Researcher: The target is the glycine-forming 2-amino-1-hydroxyethylphosphonate dioxygenase: MALTVEEIHGLYREHGHVAYSGEPVTQLEHALQSGLLAEAAGAHEALVAAAFLHDLGHLLNRQGETPSARGIDDLHQYYVLPFLRPLFSDAVLEPIRLHVDAKRCLCRTDAGYFESLSPDSVRSLALQGGIFSEEEMTAFLQRPFAVDALRLRRWDDTAKEEGKVTPDLAHYMAIVARQVRAA

The starting binder is a nanobody: EVQLVESGGGLVQPGGSLTLSCAASGFTFSDSLMAWYRQAPGKKRELVAGIFFEGITLYMDSVKGRFTISRDNAKNSVYLQMNSLRAEDTAVYYCARDDSGTSFAADNYDSWGQGTLVTVSS

A model of the two together, with the target as the first chain:
Amino acid sequence: MALTVEEIHGLYREHGHVAYSGEPVTQLEHALQSGLLAEAAGAHEALVAAAFLHDLGHLLNRQGETPSARGIDDLHQYYVLPFLRPLFSDAVLEPIRLHVDAKRCLCRTDAGYFESLSPDSVRSLALQGGIFSEEEMTAFLQRPFAVDALRLRRWDDTAKEEGKVTPDLAHYMAIVARQVRAA
Amino acid sequence: EVQLVESGGGLVQPGGSLTLSCAASGFTFSDSLMAWYRQAPGKKRELVAGIFFEGITLYMDSVKGRFTISRDNAKNSVYLQMNSLRAEDTAVYYCARDDSGTSFAADNYDSWGQGTLVTVSS
């Protein structure tokens, strides 16, 4: 089953107020801040759209606000893709799909990254399979859009600032609409 | 036209050090993903280290702690500082650039340098 751009807009408008993973922001605020970080970094609009949309699966999945604290592996990056695949190219979808694996990769490659993770991210890392082996890292790094997924993961880690001023929902939904594949 | 010119290779004893340089031209260097690869005789070309335009670095386990990749955007240059060299580090070292900036896959790289030979022998 596919979502439309209008339905995605409606999900954020009507359900985006749900708390994000025990952080001092809502799901909508996290999405807006992720989009802003991608724009500020000069990313192409496909990656800005991916950053904005990456947690849309939480609005569809309806788990608790901190599933990892309950030992539930919320596979939100995989849950959302069937609904988005008819709309977007791999330039949008692959960074979303890979951004959890990007956490596993960064833990192996960046000496300080693991120590910087929130308690929720540490718990979810264990549920997601832990720090990559070198073999897993090498395979991941060779995937198309792996670099974009690494960038998205770092924005995801940062996009939880209480009270941050961002562009509004309509701004990012316009960027999302421009990424829809031609029929 | 994209050009990548490696230098700094040579013969060195085990435990020694070398600094490889890659001078780049013909593209916007500060936005590019840059990497060092190496190829030993009879072996596949393998990733050694990578560096993103934001200074994020990646190292393979075989070189982690011994090699340091860096970039100087003002000089359009990438460097590989190689310390505590071992016989298994003997290879031709290549500087590479990925136009898309989306992965470290060797098959996706469209611009390679000529290579610089590093020989580590007693």

Where does it sit?

Modeller: On a mostly helical patch spanning target residues Glu134 to Arg154, plus Arg108 and Thr109. The binder's CDR3 loop makes backbone hydrogen bonds there, with CDR1, CDR2 and the framework adding contacts. Numbering is sequential along each chain, rather than by an antibody scheme. The structures are computed, so every effect on binding is a prediction, not a measurement.

Researcher: The first round puts arginine in place of Phe104, a binder CDR3 residue that rests against target Leu141 and Val147 and makes a backbone hydrogen bond with that leucine. What happens?

Modeller: The swap is predicted to impair binding severely, and no reliable bound arrangement emerges. A charged group probably suits these hydrophobic neighbours poorly.

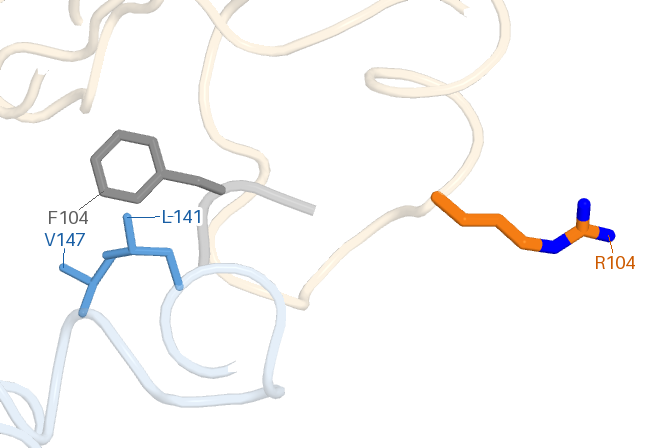
Arginine (orange) in place of Phe104 (gray), laid onto the earlier pose, with target Leu141 and Val147 in blue. These views use one predicted model apiece and draw its polar contacts as dashes; the text counts only contacts that most of the models share.

Researcher: What about isoleucine in place of Ser103, which only grazes target residues Leu141 to Phe145 and Val147?

Modeller: The predicted effect is strongly negative, leaving the binder's placement uncertain. A branched hydrophobic side chain may disturb the loop between two binder residues that hydrogen-bond to the target's backbone.

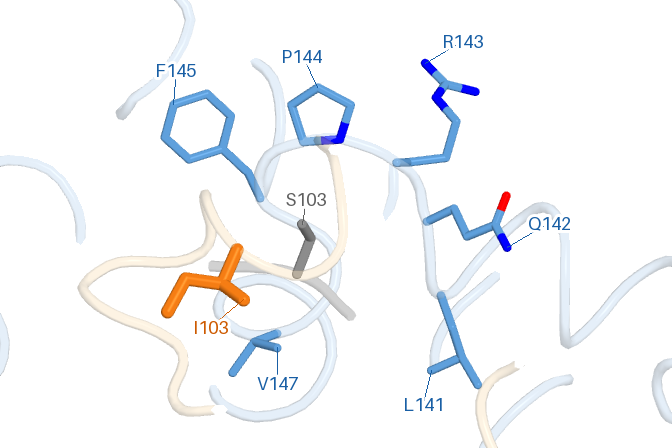
Isoleucine in place of Ser103, laid onto the earlier pose, with target Leu141 to Phe145 and Val147.

Researcher: And glycine in place of Ala105, the CDR3 residue lying against target Gln142?

Modeller: That is predicted to destabilize the complex greatly, with no dependable pose. Losing the methyl group may both remove a contact and loosen the loop.

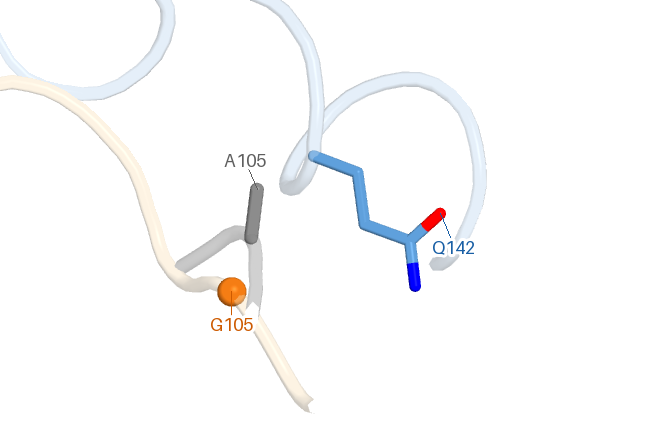
Glycine in place of Ala105, with target Gln142.

Researcher: In CDR1, Leu33 touches target Val147. How does tryptophan in place of Leu33 fare?

Modeller: It is predicted to impair binding. The new contacts are uncertain, but the large indole could crowd the space beside that valine.

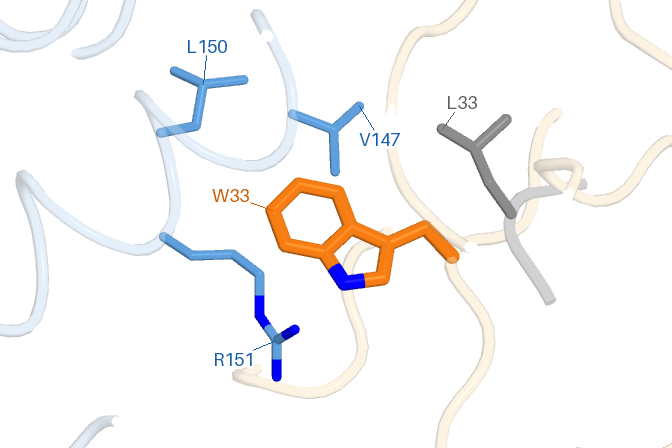
Tryptophan in place of Leu33, with target Val147, Leu150 and Arg151.

Researcher: What does phenylalanine in place of Ser103 do, where the serine skims the target around Pro144?

Modeller: The predicted effect is negative, though less so than with isoleucine. Again the binder cannot be placed reliably. Since the larger residue does less harm, size alone seems an incomplete explanation.

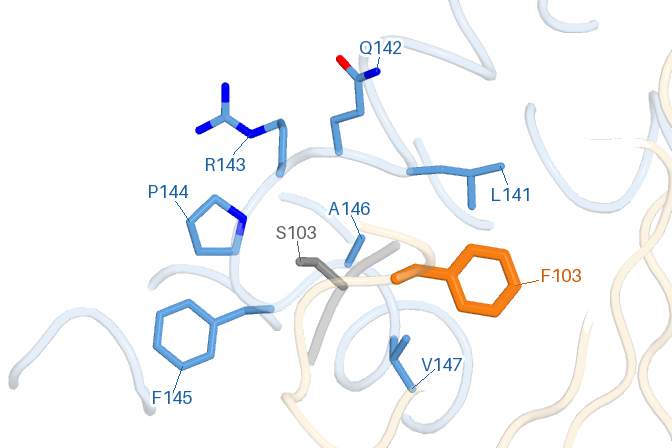
Phenylalanine in place of Ser103, with target Leu141 to Val147.

Researcher: And glycine in place of Ser103, at that same light contact?

Modeller: The modelled interface deteriorates sharply, and no convincing pose remains. Trimming the side chain hurts too, so serine may help hold the loop's shape.

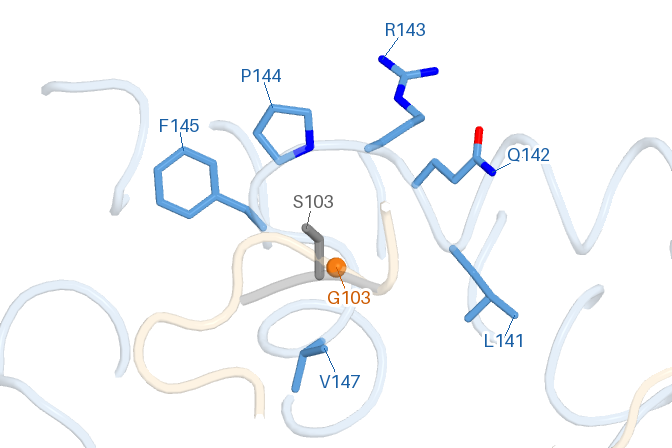
Glycine in place of Ser103, with target Leu141 to Phe145 and Val147.

Researcher: In CDR2, Leu58 lies against target Thr109 and Leu141. What of phenylalanine in place of Leu58?

Modeller: Predicted binding is essentially unchanged, and the start remains the best design so far. The ring meets the same two residues, suggesting either hydrophobic side chain serves.

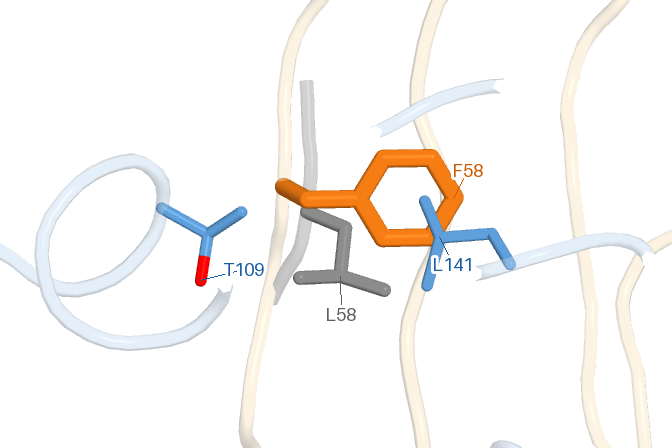
Phenylalanine in place of Leu58, with target Thr109 and Leu141.

Researcher: How about proline in place of Phe53, whose ring in CDR2 leans on target Arg151?

Modeller: The modelled interface improves, and this swap is carried forward. The proline has no lasting target contact here, but binder Glu54 now meets target Ala41, and binder Met60 meets target Leu141. Proline's restricted backbone may settle CDR2 into a better-fitting shape.

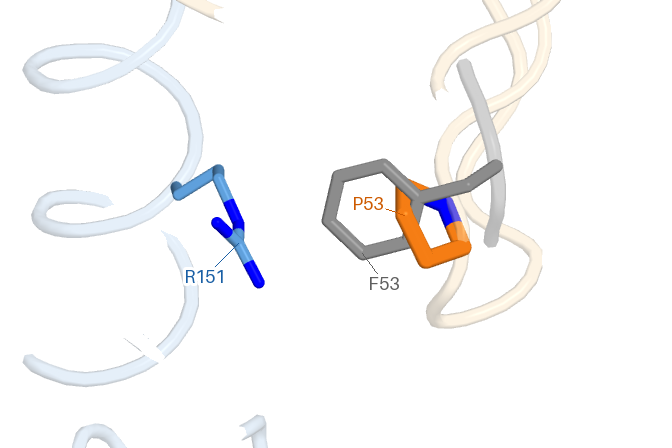
Proline in place of Phe53, with target Arg151.

Researcher: On that design, what follows from asparagine in place of Phe104, the ring against target Leu141 and Val147?

Modeller: The swap is predicted to destabilize the complex severely, leaving no trustworthy pose. A short polar amide probably cannot cover that hydrophobic surface.

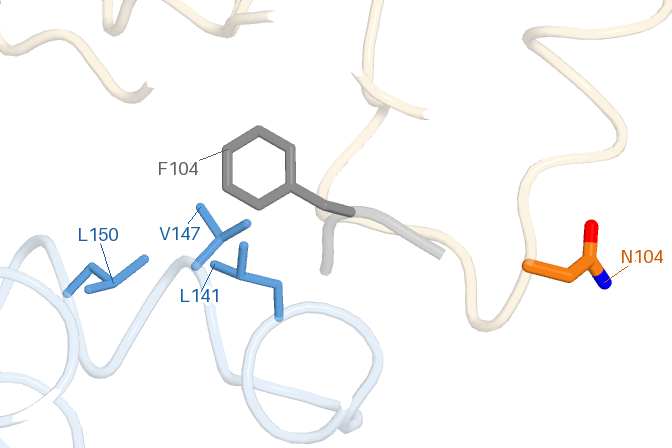
Asparagine in place of Phe104, laid onto the earlier pose, with target Leu141, Val147 and Leu150.

Researcher: And glutamine in place of Gly101, a CDR3 residue that brushes target Val147 and Asp148?

Modeller: The predicted effect is neutral, so glycine stays. Glutamine touches the same pair just as lightly, and its extra atoms apparently add little.

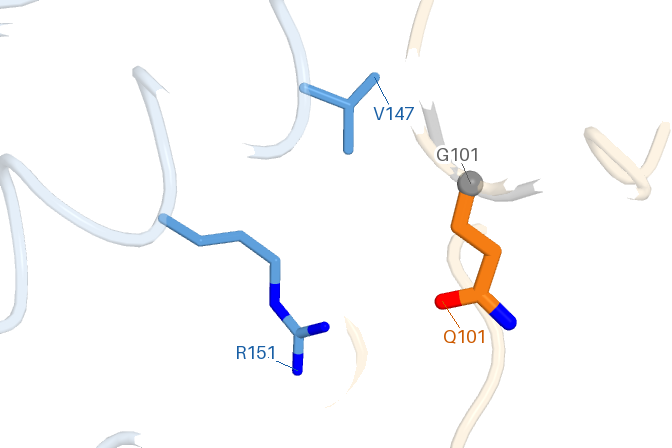
Glutamine in place of Gly101, with target Val147 and Arg151.

Researcher: Ser103 now lightly contacts target Leu141 to Pro144 and Val147. What about methionine in place of Ser103?

Modeller: It is predicted to impair binding greatly, and the binder's position becomes unclear. Even a flexible side chain does not substitute, so the loop may depend on serine's combination of small size and a hydroxyl.

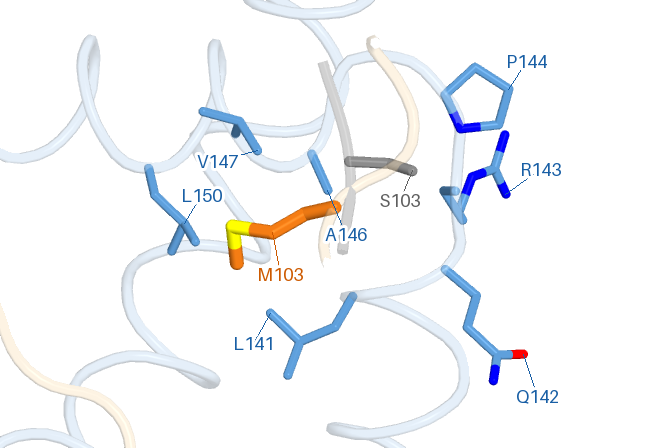
Methionine in place of Ser103, with target Leu141 to Pro144, Ala146, Val147 and Leu150.

Researcher: What does tyrosine in place of Phe104 do at the contact with target Leu141 and Val147?

Modeller: The modelled interface deteriorates. Both contacts and the backbone hydrogen bond persist, so they don't explain the loss. The added hydroxyl may be costly to bury.

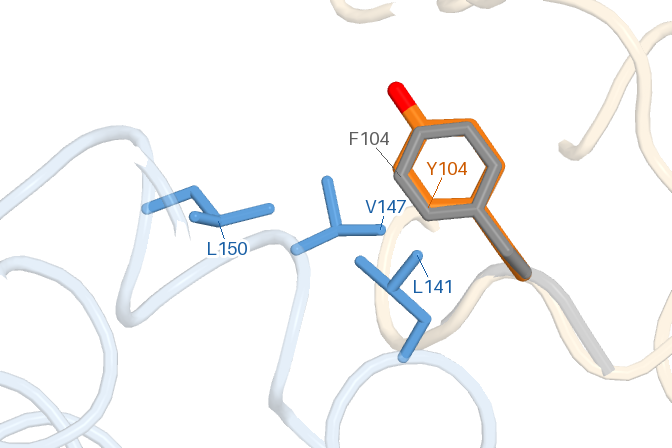
Tyrosine in place of Phe104, with target Leu141, Val147 and Leu150.

Researcher: And isoleucine in place of Phe104, against that same target pair?

Modeller: The predicted effect is negative. Isoleucine keeps the backbone bond and the contact with target Val147 but stops packing against target Leu141, while binder Glu54 loses target Ala41. It probably lacks the ring's reach.

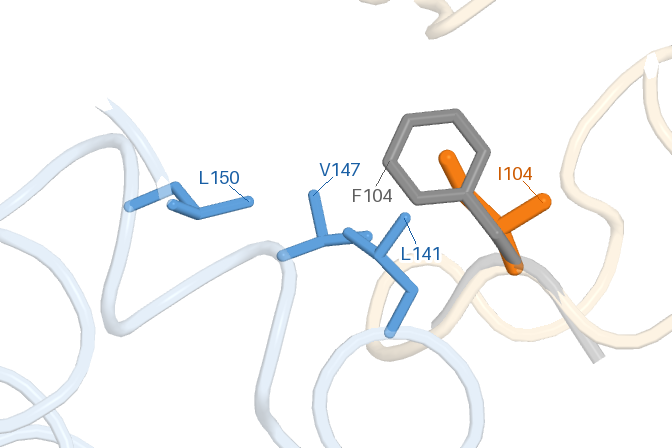
Isoleucine in place of Phe104, with target Leu141, Val147 and Leu150.

Researcher: In CDR2, Ile56 rests on target Arg154. How does a round with tyrosine in place of Ile56 go?

Modeller: It is predicted to stabilize the complex, and the tyrosine joins Pro53 in the best design so far. Its partner is still target Arg154, so no new contact accounts for the gain. A flat aromatic ring may lie better against arginine, perhaps through a cation–π interaction.

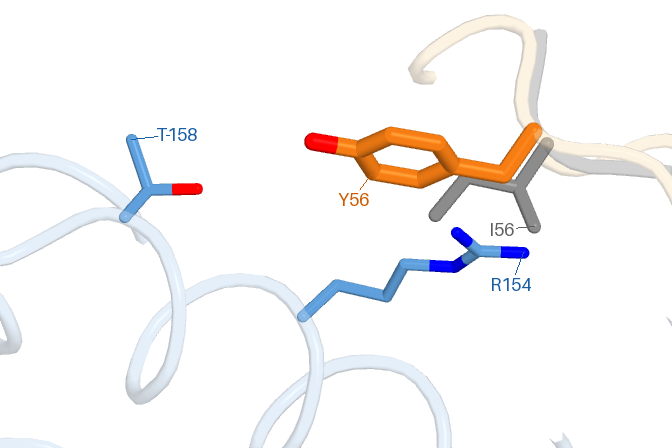
Tyrosine in place of Ile56, with target Arg154 and Thr158.

Researcher: What about arginine in place of Asp31, a CDR1 residue with no consistent target contact?

Modeller: Predicted binding stays about level, and aspartate is retained. The arginine just reaches target Gly42, while binder Leu58 loses its contact with target Leu141. Charge seems to matter little at this edge.

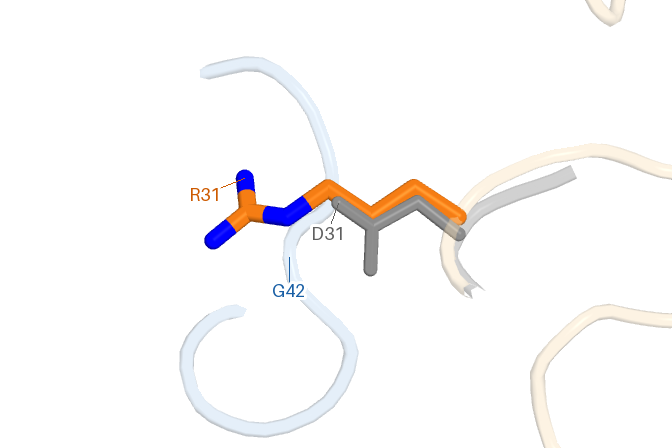
Arginine in place of Asp31, with target Gly42.

Researcher: And leucine in place of Asp98, in CDR3, which also lacks a regular target partner?

Modeller: This swap is predicted to improve binding and is kept. The leucine settles against target Val147. Binder Ser100 and the backbone of Gly101 gain hydrogen bonds to target Asp148, and binder Phe52 reaches target Arg154. In exchange, binder Leu33 leaves target Val147, and binder Glu54 loses its contact with target Ala41 and its salt bridge with target Arg151. Leucine probably suits the valine better, and removing a negative charge may ease the approach to target Asp148.

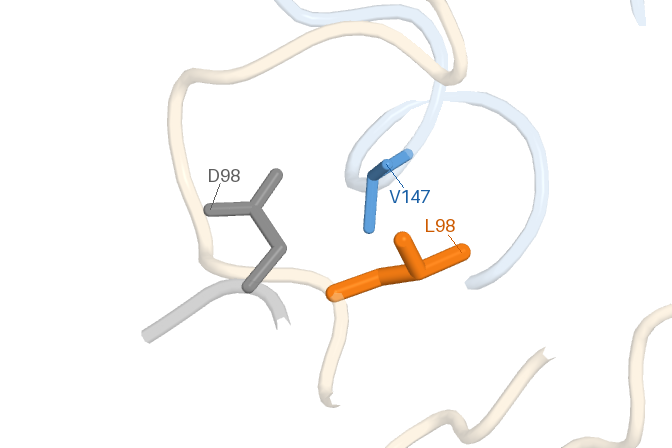
Leucine in place of Asp98, with target Val147.

Researcher: Which design comes out best overall?

Modeller: The one carrying Pro53, Tyr56 and Leu98, predicted to bind far better than the start, with a confidently modelled interface: EVQLVESGGGLVQPGGSLTLSCAASGFTFSDSLMAWYRQAPGKKRELVAGIFPEGYTLYMDSVKGRFTISRDNAKNSVYLQMNSLRAEDTAVYYCARLDSGTSFAADNYDSWGQGTLVTVSS

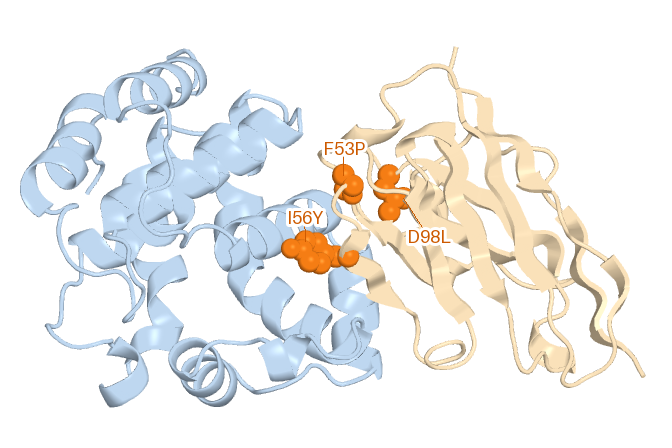
The whole final complex, with the target pale blue, the binder pale orange and the side chains that differ from the start as orange spheres.

Researcher: What does this target want from a binder?

Modeller: The predictions favor a CDR3 that pairs with the target's backbone, through binder Thr102 at target Phe145 to Val147 and binder Phe104 at target Leu141. They also favor hydrophobic cover for target Val147, from phenylalanine at 104 and leucine at 98, with serine at 103 and alanine at 105 alongside.

In CDR2 they favor proline at 53, which touches target Arg151 in the final model, and tyrosine at 56 against target Arg154. Binder Asp61 and Lys64 engage target Arg108, though no swap tests them. Binder positions 31, 58 and 101 each tolerate the one alternative tried.

The changes to avoid are charged, polar or shorter side chains at 104, even tyrosine's extra hydroxyl, along with larger hydrophobic residues at 103, glycine at 103 or 105, and tryptophan at 33.